User: The target is a tail assembly chaperone from Kitasatospora cheerisanensis KCTC 2395, or possibly one domain of it: MTNTPVSLAGLMQEAEQTYTGLPIELRAGGTATLLNPVMLDDETREHAVELMAALDAADGTSIGDQVDAVRTALVSVADDQDAVHEEIRDWPVPALLLVLQHYMKAVQLGEASSSSS
The starting nanobody is: QVQLVESGGGLVQAGDSLTLSCAASGRIPSEGVLGWFRQHPGKEREFVASIVIVFRITYYADSVKGRFTISRDDVKNMVYLQMNSLKPEDTAVYYCAAISYYKPPPRAENYDYWGQGTQVTVSS

Computed backbone of the complex, before any changes:
Amino acid sequence: MTNTPVSLAGLMQEAEQTYTGLPIELRAGGTATLLNPVMLDDETREHAVELMAALDAADGTSIGDQVDAVRTALVSVADDQDAVHEEIRDWPVPALLLVLQHYMKAVQLGEASSSSS
Amino acid sequence: QVQLVESGGGLVQAGDSLTLSCAASGRIPSEGVLGWFRQHPGKEREFVASIVIVFRITYYADSVKGRFTISRDDVKNMVYLQMNSLKPEDTAVYYCAAISYYKPPPRAENYDYWGQGTQVTVSS
Repeated sequence: MTNTPVSLAGLMQEAEQTYTGLPIELRAGGTATLLNPVMLDDETREHAVELMAALDAADGTSIGDQVDAVRTALVSVADDQDAVHEEIRDWPVPALLLVLQHYMKAVQLGEASSSSS
Repeated sequence: QVQLVESGGGLVQAGDSLTLSCAASGRIPSEGVLGWFRQHPGKEREFVASIVIVFRITYYADSVKGRFTISRDDVKNMVYLQMNSLKPEDTAVYYCAAISYYKPPPRAENYDYWGQGTQVTVSS
């Protein structure tokens, strides 16, 4: 058995199936994805992680500010930021909180897990 | 509609401080960003600093970290750029800019509203 070298292109194809995100159905048609932070470019990831962490520290702010912060953080992780912004800008509070919950669950499942046998 | 007007530019010596102001007419949504860009002669506009309104989080280009500070006065609808320890390399036209919702990373093509610019010249 020979050792076949790995390639960047091959690893990135594997990463897309390993580090999954949360797809969002768009009322305008099609889908967009709230990406796993691992799949963001480095500069976008740095900003998005900071915004997500700020949501956890946002106790005591008004409901309106909290909802605006959630929308901003979700847009920051989107593969199509304009499409997601347009879709969620009028979502009611319960939908925004639930989609955030689903996103957090999805990226936990998309974090690196390996099974050995 | 938002209109942005910069002021406070001028000629200063290396090591000096200068404060730029930006008056905004109209309201930028809390999901938006207010920021500063600059353009060196013959170059593309480059990011300097921004503030994400709802989070009050600030970002700075590496070349200005520790020397420049962005701030906002919500009541006066003003944005400021405090520039300390100015260098000749900071010579540029400085633009105030805004966008209705944050789209990281900070790129000039993502900003919808721009001021006319104010010249800052730093002599050695």
How does it sit on the target?

Reply: All structures and outcomes here are predicted, with no binding measured. Numbering runs sequentially along each chain.

The site is mostly helical. In the binder's CDR2, F55 lies against target L51, A54, L55, A69 and T72, while V54 meets target D68 and A69, and I57 and Y59 reach target E50. From CDR1, S30 hydrogen-bonds to target D68 and E31 pairs with target R71. CDR3 residues 101 to 106 stretch from target E43 and H47 to D82 and H85.

User: What does F55L+R107G do to the binder?

Reply: It is predicted to weaken binding. In the parent, F55 covers a largely nonpolar patch and R107 has no consistent partner. The mutant cannot be placed reliably, so neither mutation can be singled out.

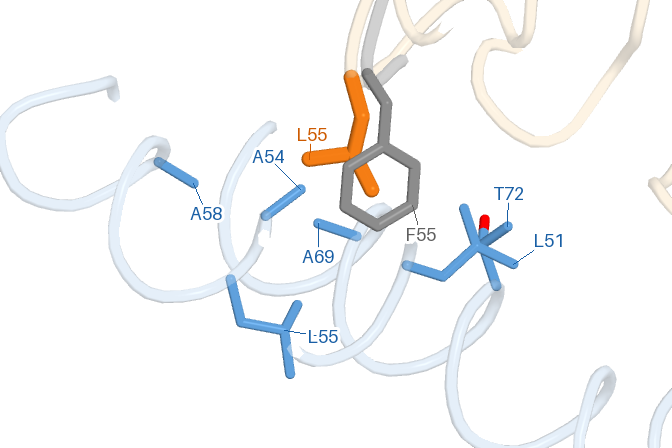
F55L is shown with the old side chain gray, the new one orange, and target L51, A54, L55, A58, A69 and T72 blue. Here and below, any dashes link polar atoms that lie close in one sampled model; only those that persist from model to model count as bonds in the text.

User: What about V52I?

Reply: This is predicted to be neutral, so the parent stays. Valine grazes target T72, and the longer isoleucine only brushes target L51. Nearby, binder Y59 gains a hydrogen bond to target E50, while binder Y102 loses its packing against target H47.

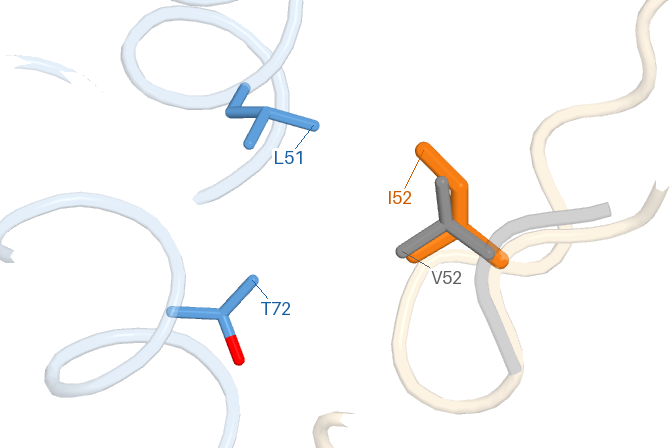
V52I is shown beside target L51 and T72.

User: And I57L?

Reply: The mutant ranks about level with the parent and is not kept. Both isomers rest against target E50, suggesting that either shape fits.

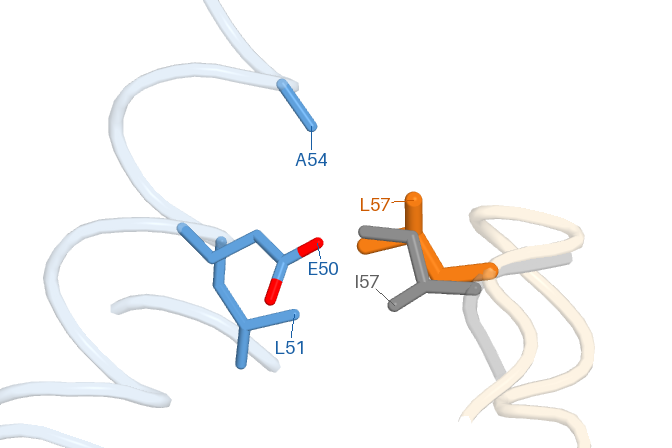
I57L appears with target E50, L51 and A54.

User: How does K103S fare?

Reply: Predicted affinity decreases sharply. The lysine lies along target Q81 and forms a salt bridge with target D82. Serine is short and uncharged, so losing that pairing is a likely cause, although the mutant's pose is uncertain.

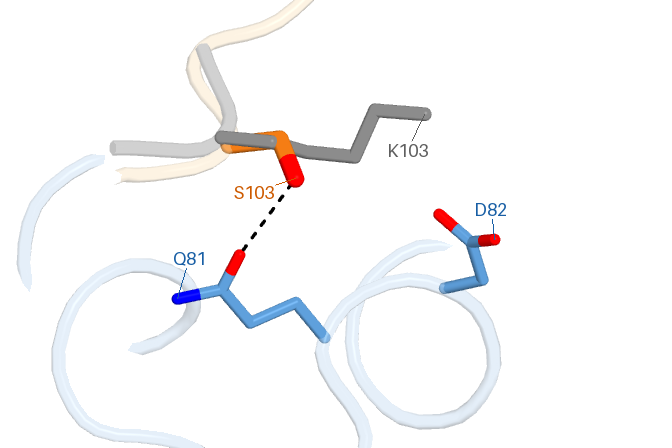
K103S is drawn with target Q81 and D82.

User: What happens with F55T+R107K?

Reply: Predicted affinity hardly changes, and the parent stands. Threonine keeps only target A69 from the ring's patch, but binder V52 and I57 now reach target L51, which may compensate. Lysine preserves the charge at 107, still without a regular partner.

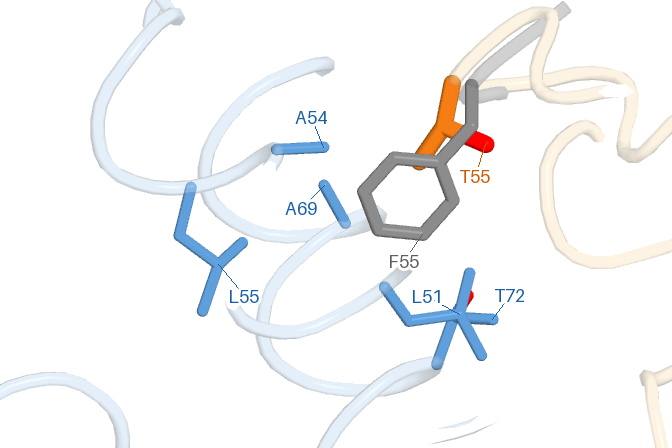
F55T is shown among target L51, A54, L55, A69 and T72.

User: And P105R?

Reply: It ranks lower. Proline rests against target E43, and although arginine might seem to suit an acidic neighbor, no dependable pose emerges. Proline's rigidity may help shape the loop.

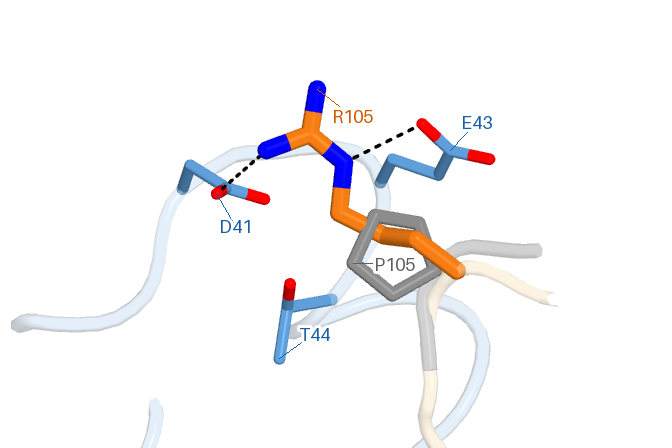
P105R appears near target D41, E43 and T44.

User: What does Y59F do?

Reply: It is predicted to strengthen binding, and this mutant becomes the parent. Without its hydroxyl, the ring keeps target H47 and E50 and adds L51, plausibly because a less polar ring suits that leucine. Binder K65 also gains a salt bridge with target E46.

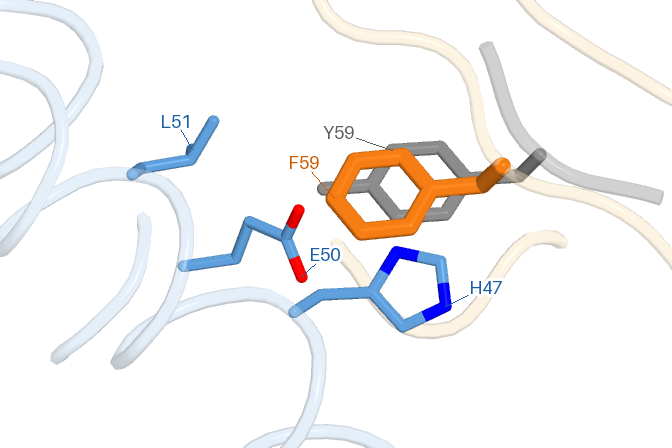
Y59F is drawn with target H47, E50 and L51.

User: How about F59L+Y101L?

Reply: The pair is far inferior by the score. It removes the ring lying on target H47, E50 and L51, along with the tyrosine that hydrogen-bonds to target D82 and touches H85. Either loss could matter, and the leucines' own contacts are unresolved.

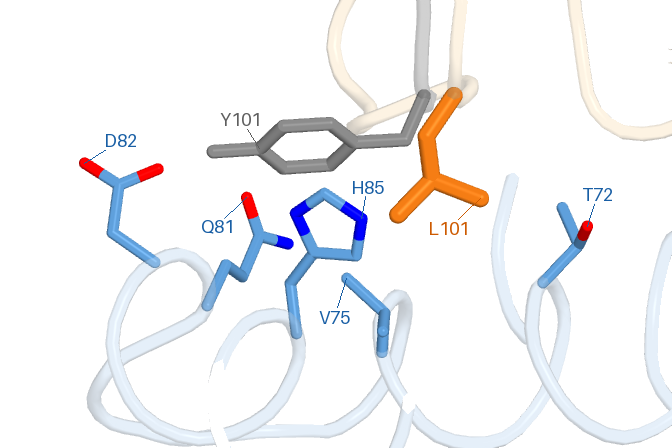
Y101L is shown with target T72, V75, Q81, D82 and H85.

User: And Y102R+R107A?

Reply: This is predicted to be strongly deleterious. In the parent, Y102 hydrogen-bonds to target H47 and leans on L51, while R107 now pairs with target E43. The mutant has no trustworthy pose, but placing a charge beside leucine and deleting a salt bridge could both be costly.

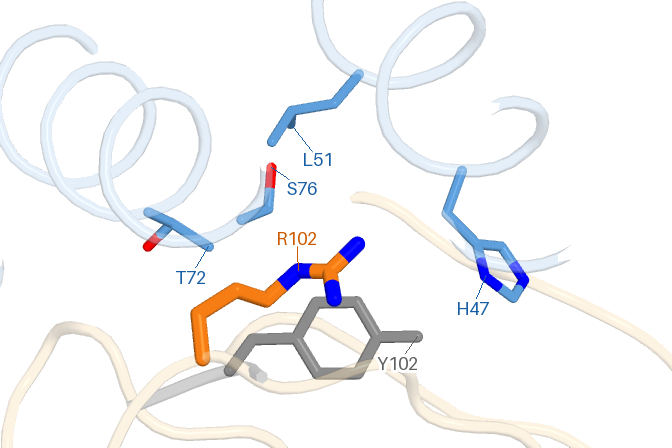
Y102R appears with target H47, L51, T72 and S76.

User: What comes of S30K+F59A?

Reply: It ranks much lower. K30 trades serine's hydrogen bond to target D68 for a salt bridge with target D65. A59 scarcely reaches target H47 and gives up E50 and L51, and binder K65 loses target E46. The lost ring packing may outweigh the new charge pair, though the mutations are not separated.

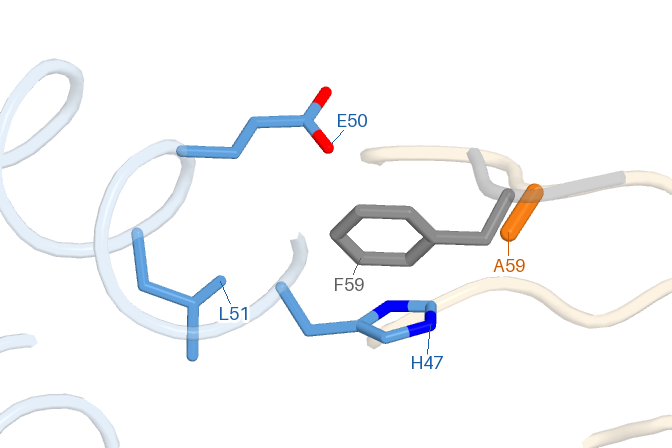
F59A is drawn beside target H47, E50 and L51.

User: What about F55V+R107N?

Reply: Predicted affinity decreases. Valine retains target A54 and A69 but loses the rest of that patch, and asparagine drops the salt bridge to target E43. Since the similarly small threonine is tolerated alongside K107, the lost charge may matter more than the lost ring.

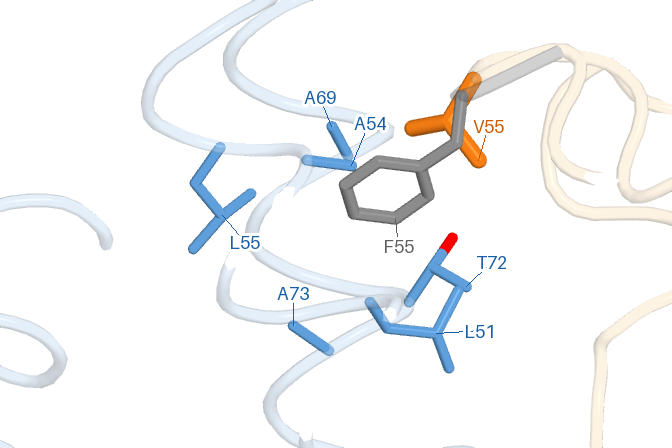
F55V is shown among target L51, A54, L55, A69, T72 and A73.

User: And V54L?

Reply: It is predicted to weaken binding greatly. The parent's valine fits against target D65, D68 and A69. The longer leucine may crowd that helix, though there is no reliable pose to confirm it.

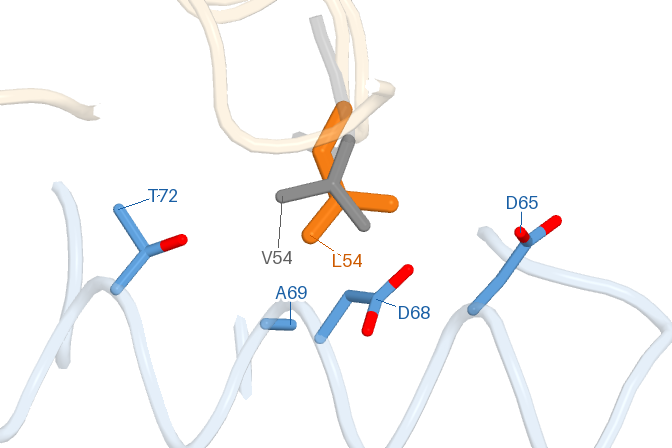
V54L appears with target D65, D68, A69 and T72.

User: How does P104L+P106D fare?

Reply: It is superior by the score, and both mutations carry forward. P104 touches target T44, H47 and S76, with a backbone hydrogen bond to Q81, whereas L104 lies against target E43 and H47. Position 106 moves from target H47 to E43, bringing like charges together, which does not explain a gain.

The benefit may come from resettling elsewhere: binder V54 and Y102 gain target T72, and binder I57 gains target L51. Against that, Y102 leaves target H47 and binder K65 loses its salt bridge.

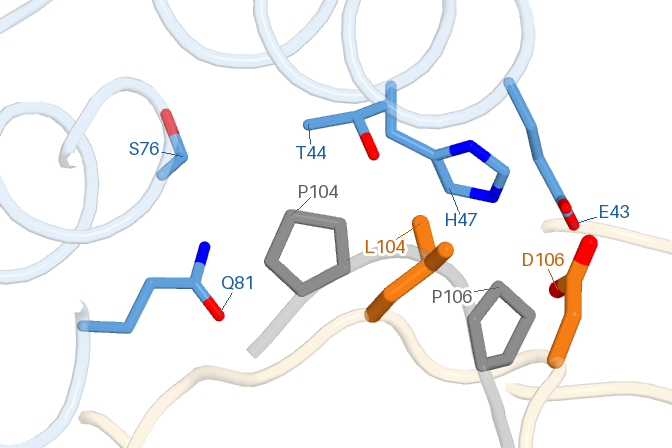
P104L+P106D is drawn with target E43, T44, H47, S76 and Q81.

User: What does Y102W+P105H do?

Reply: Predicted affinity decreases steeply. Tryptophan keeps target L51, T72 and S76 and adds H47 and Q81. Histidine keeps proline's contact with target H47 and adds a hydrogen bond. However, binder V52 and I57 both lose target L51, so the bulkier CDR3 may gain its contacts at CDR2's expense.

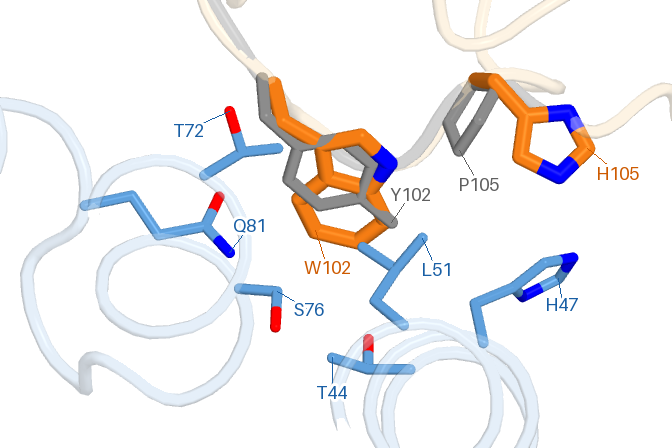
Y102W+P105H appears with target T44, H47, L51, T72, S76 and Q81.

User: And I57L+F59H?

Reply: The pair is predicted to be beneficial and gives the new parent. Histidine keeps a ring against target H47 and turns packing against E50 into a hydrogen bond. L57 retains target E50 but loses L51 and A54. The new bond is a plausible cause, since I57L alone is neutral, but that comparison uses a different parent.

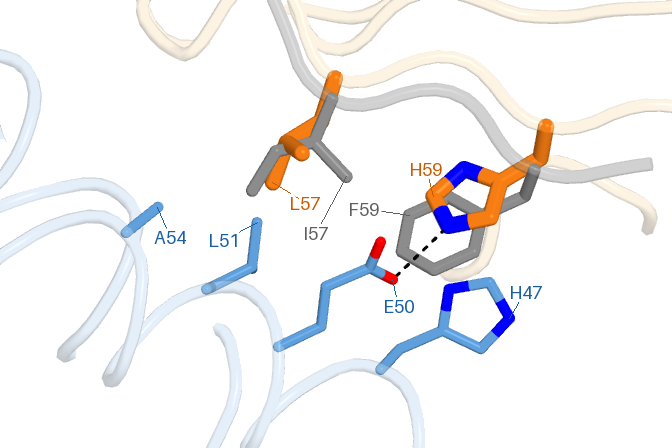
I57L+F59H is shown with target H47, E50, L51 and A54.

User: What about Y101Q?

Reply: It ranks far lower, so tyrosine stays. Y101 hydrogen-bonds to target D82 and lies against both D82 and H85. Glutamine can form hydrogen bonds too, but probably cannot replace the ring's reach and flat surface. Its own placement is uncertain.

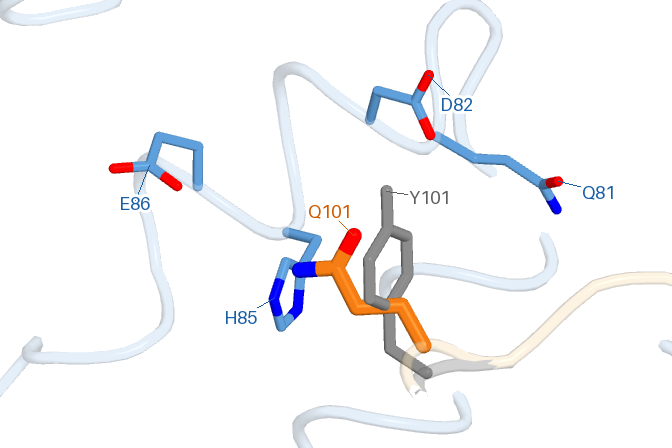
Y101Q is laid onto the parent's pose beside target Q81, D82, H85 and E86.

User: Which design is best overall, and what does this target want?

Reply: The best carries I57L+Y59H+P104L+P106D and ranks far higher than the start, with a confidently predicted interface: QVQLVESGGGLVQAGDSLTLSCAASGRIPSEGVLGWFRQHPGKEREFVASIVIVFRLTHYADSVKGRFTISRDDVKNMVYLQMNSLKPEDTAVYYCAAISYYKLPDRAENYDYWGQGTQVTVSS

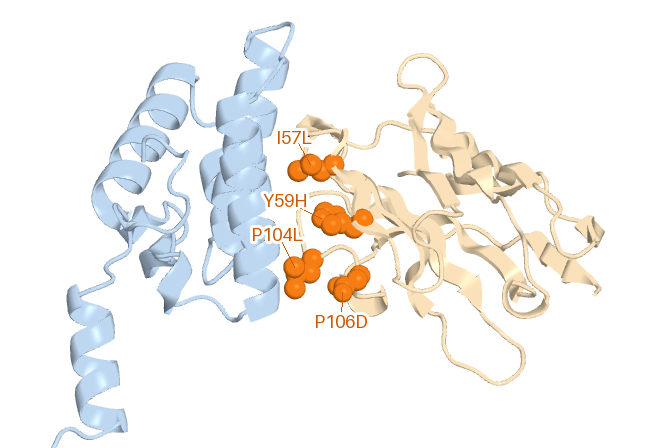
The whole complex shows the target in pale blue and the binder in pale orange, with side chains changed from the start as orange spheres.

The predictions favor tyrosine at binder 101 and lysine at 103, both engaging target D82, and a compact valine at binder 54 against target D68, A69 and T72. These have the clearest support, because a single mutation at each is very costly.

They also favor a ring at binder 59 against target H47, either phenylalanine or a histidine that can bond to target E50. Binder V52, F55 and Y102 supply nonpolar surface around target L51, although threonine at 55 is tolerated in one pairing. Toward target E43 and H47, the preferred loop has L104 and D106 together, proline at 105 and a positive charge at 107.

The predictions argue against lengthening binder 54, replacing P105 with arginine, or giving up either partner of target D82. Less certainly, because the evidence comes from paired mutations, they disfavor alanine or leucine at 59, arginine or tryptophan at 102, and an uncharged residue at 107.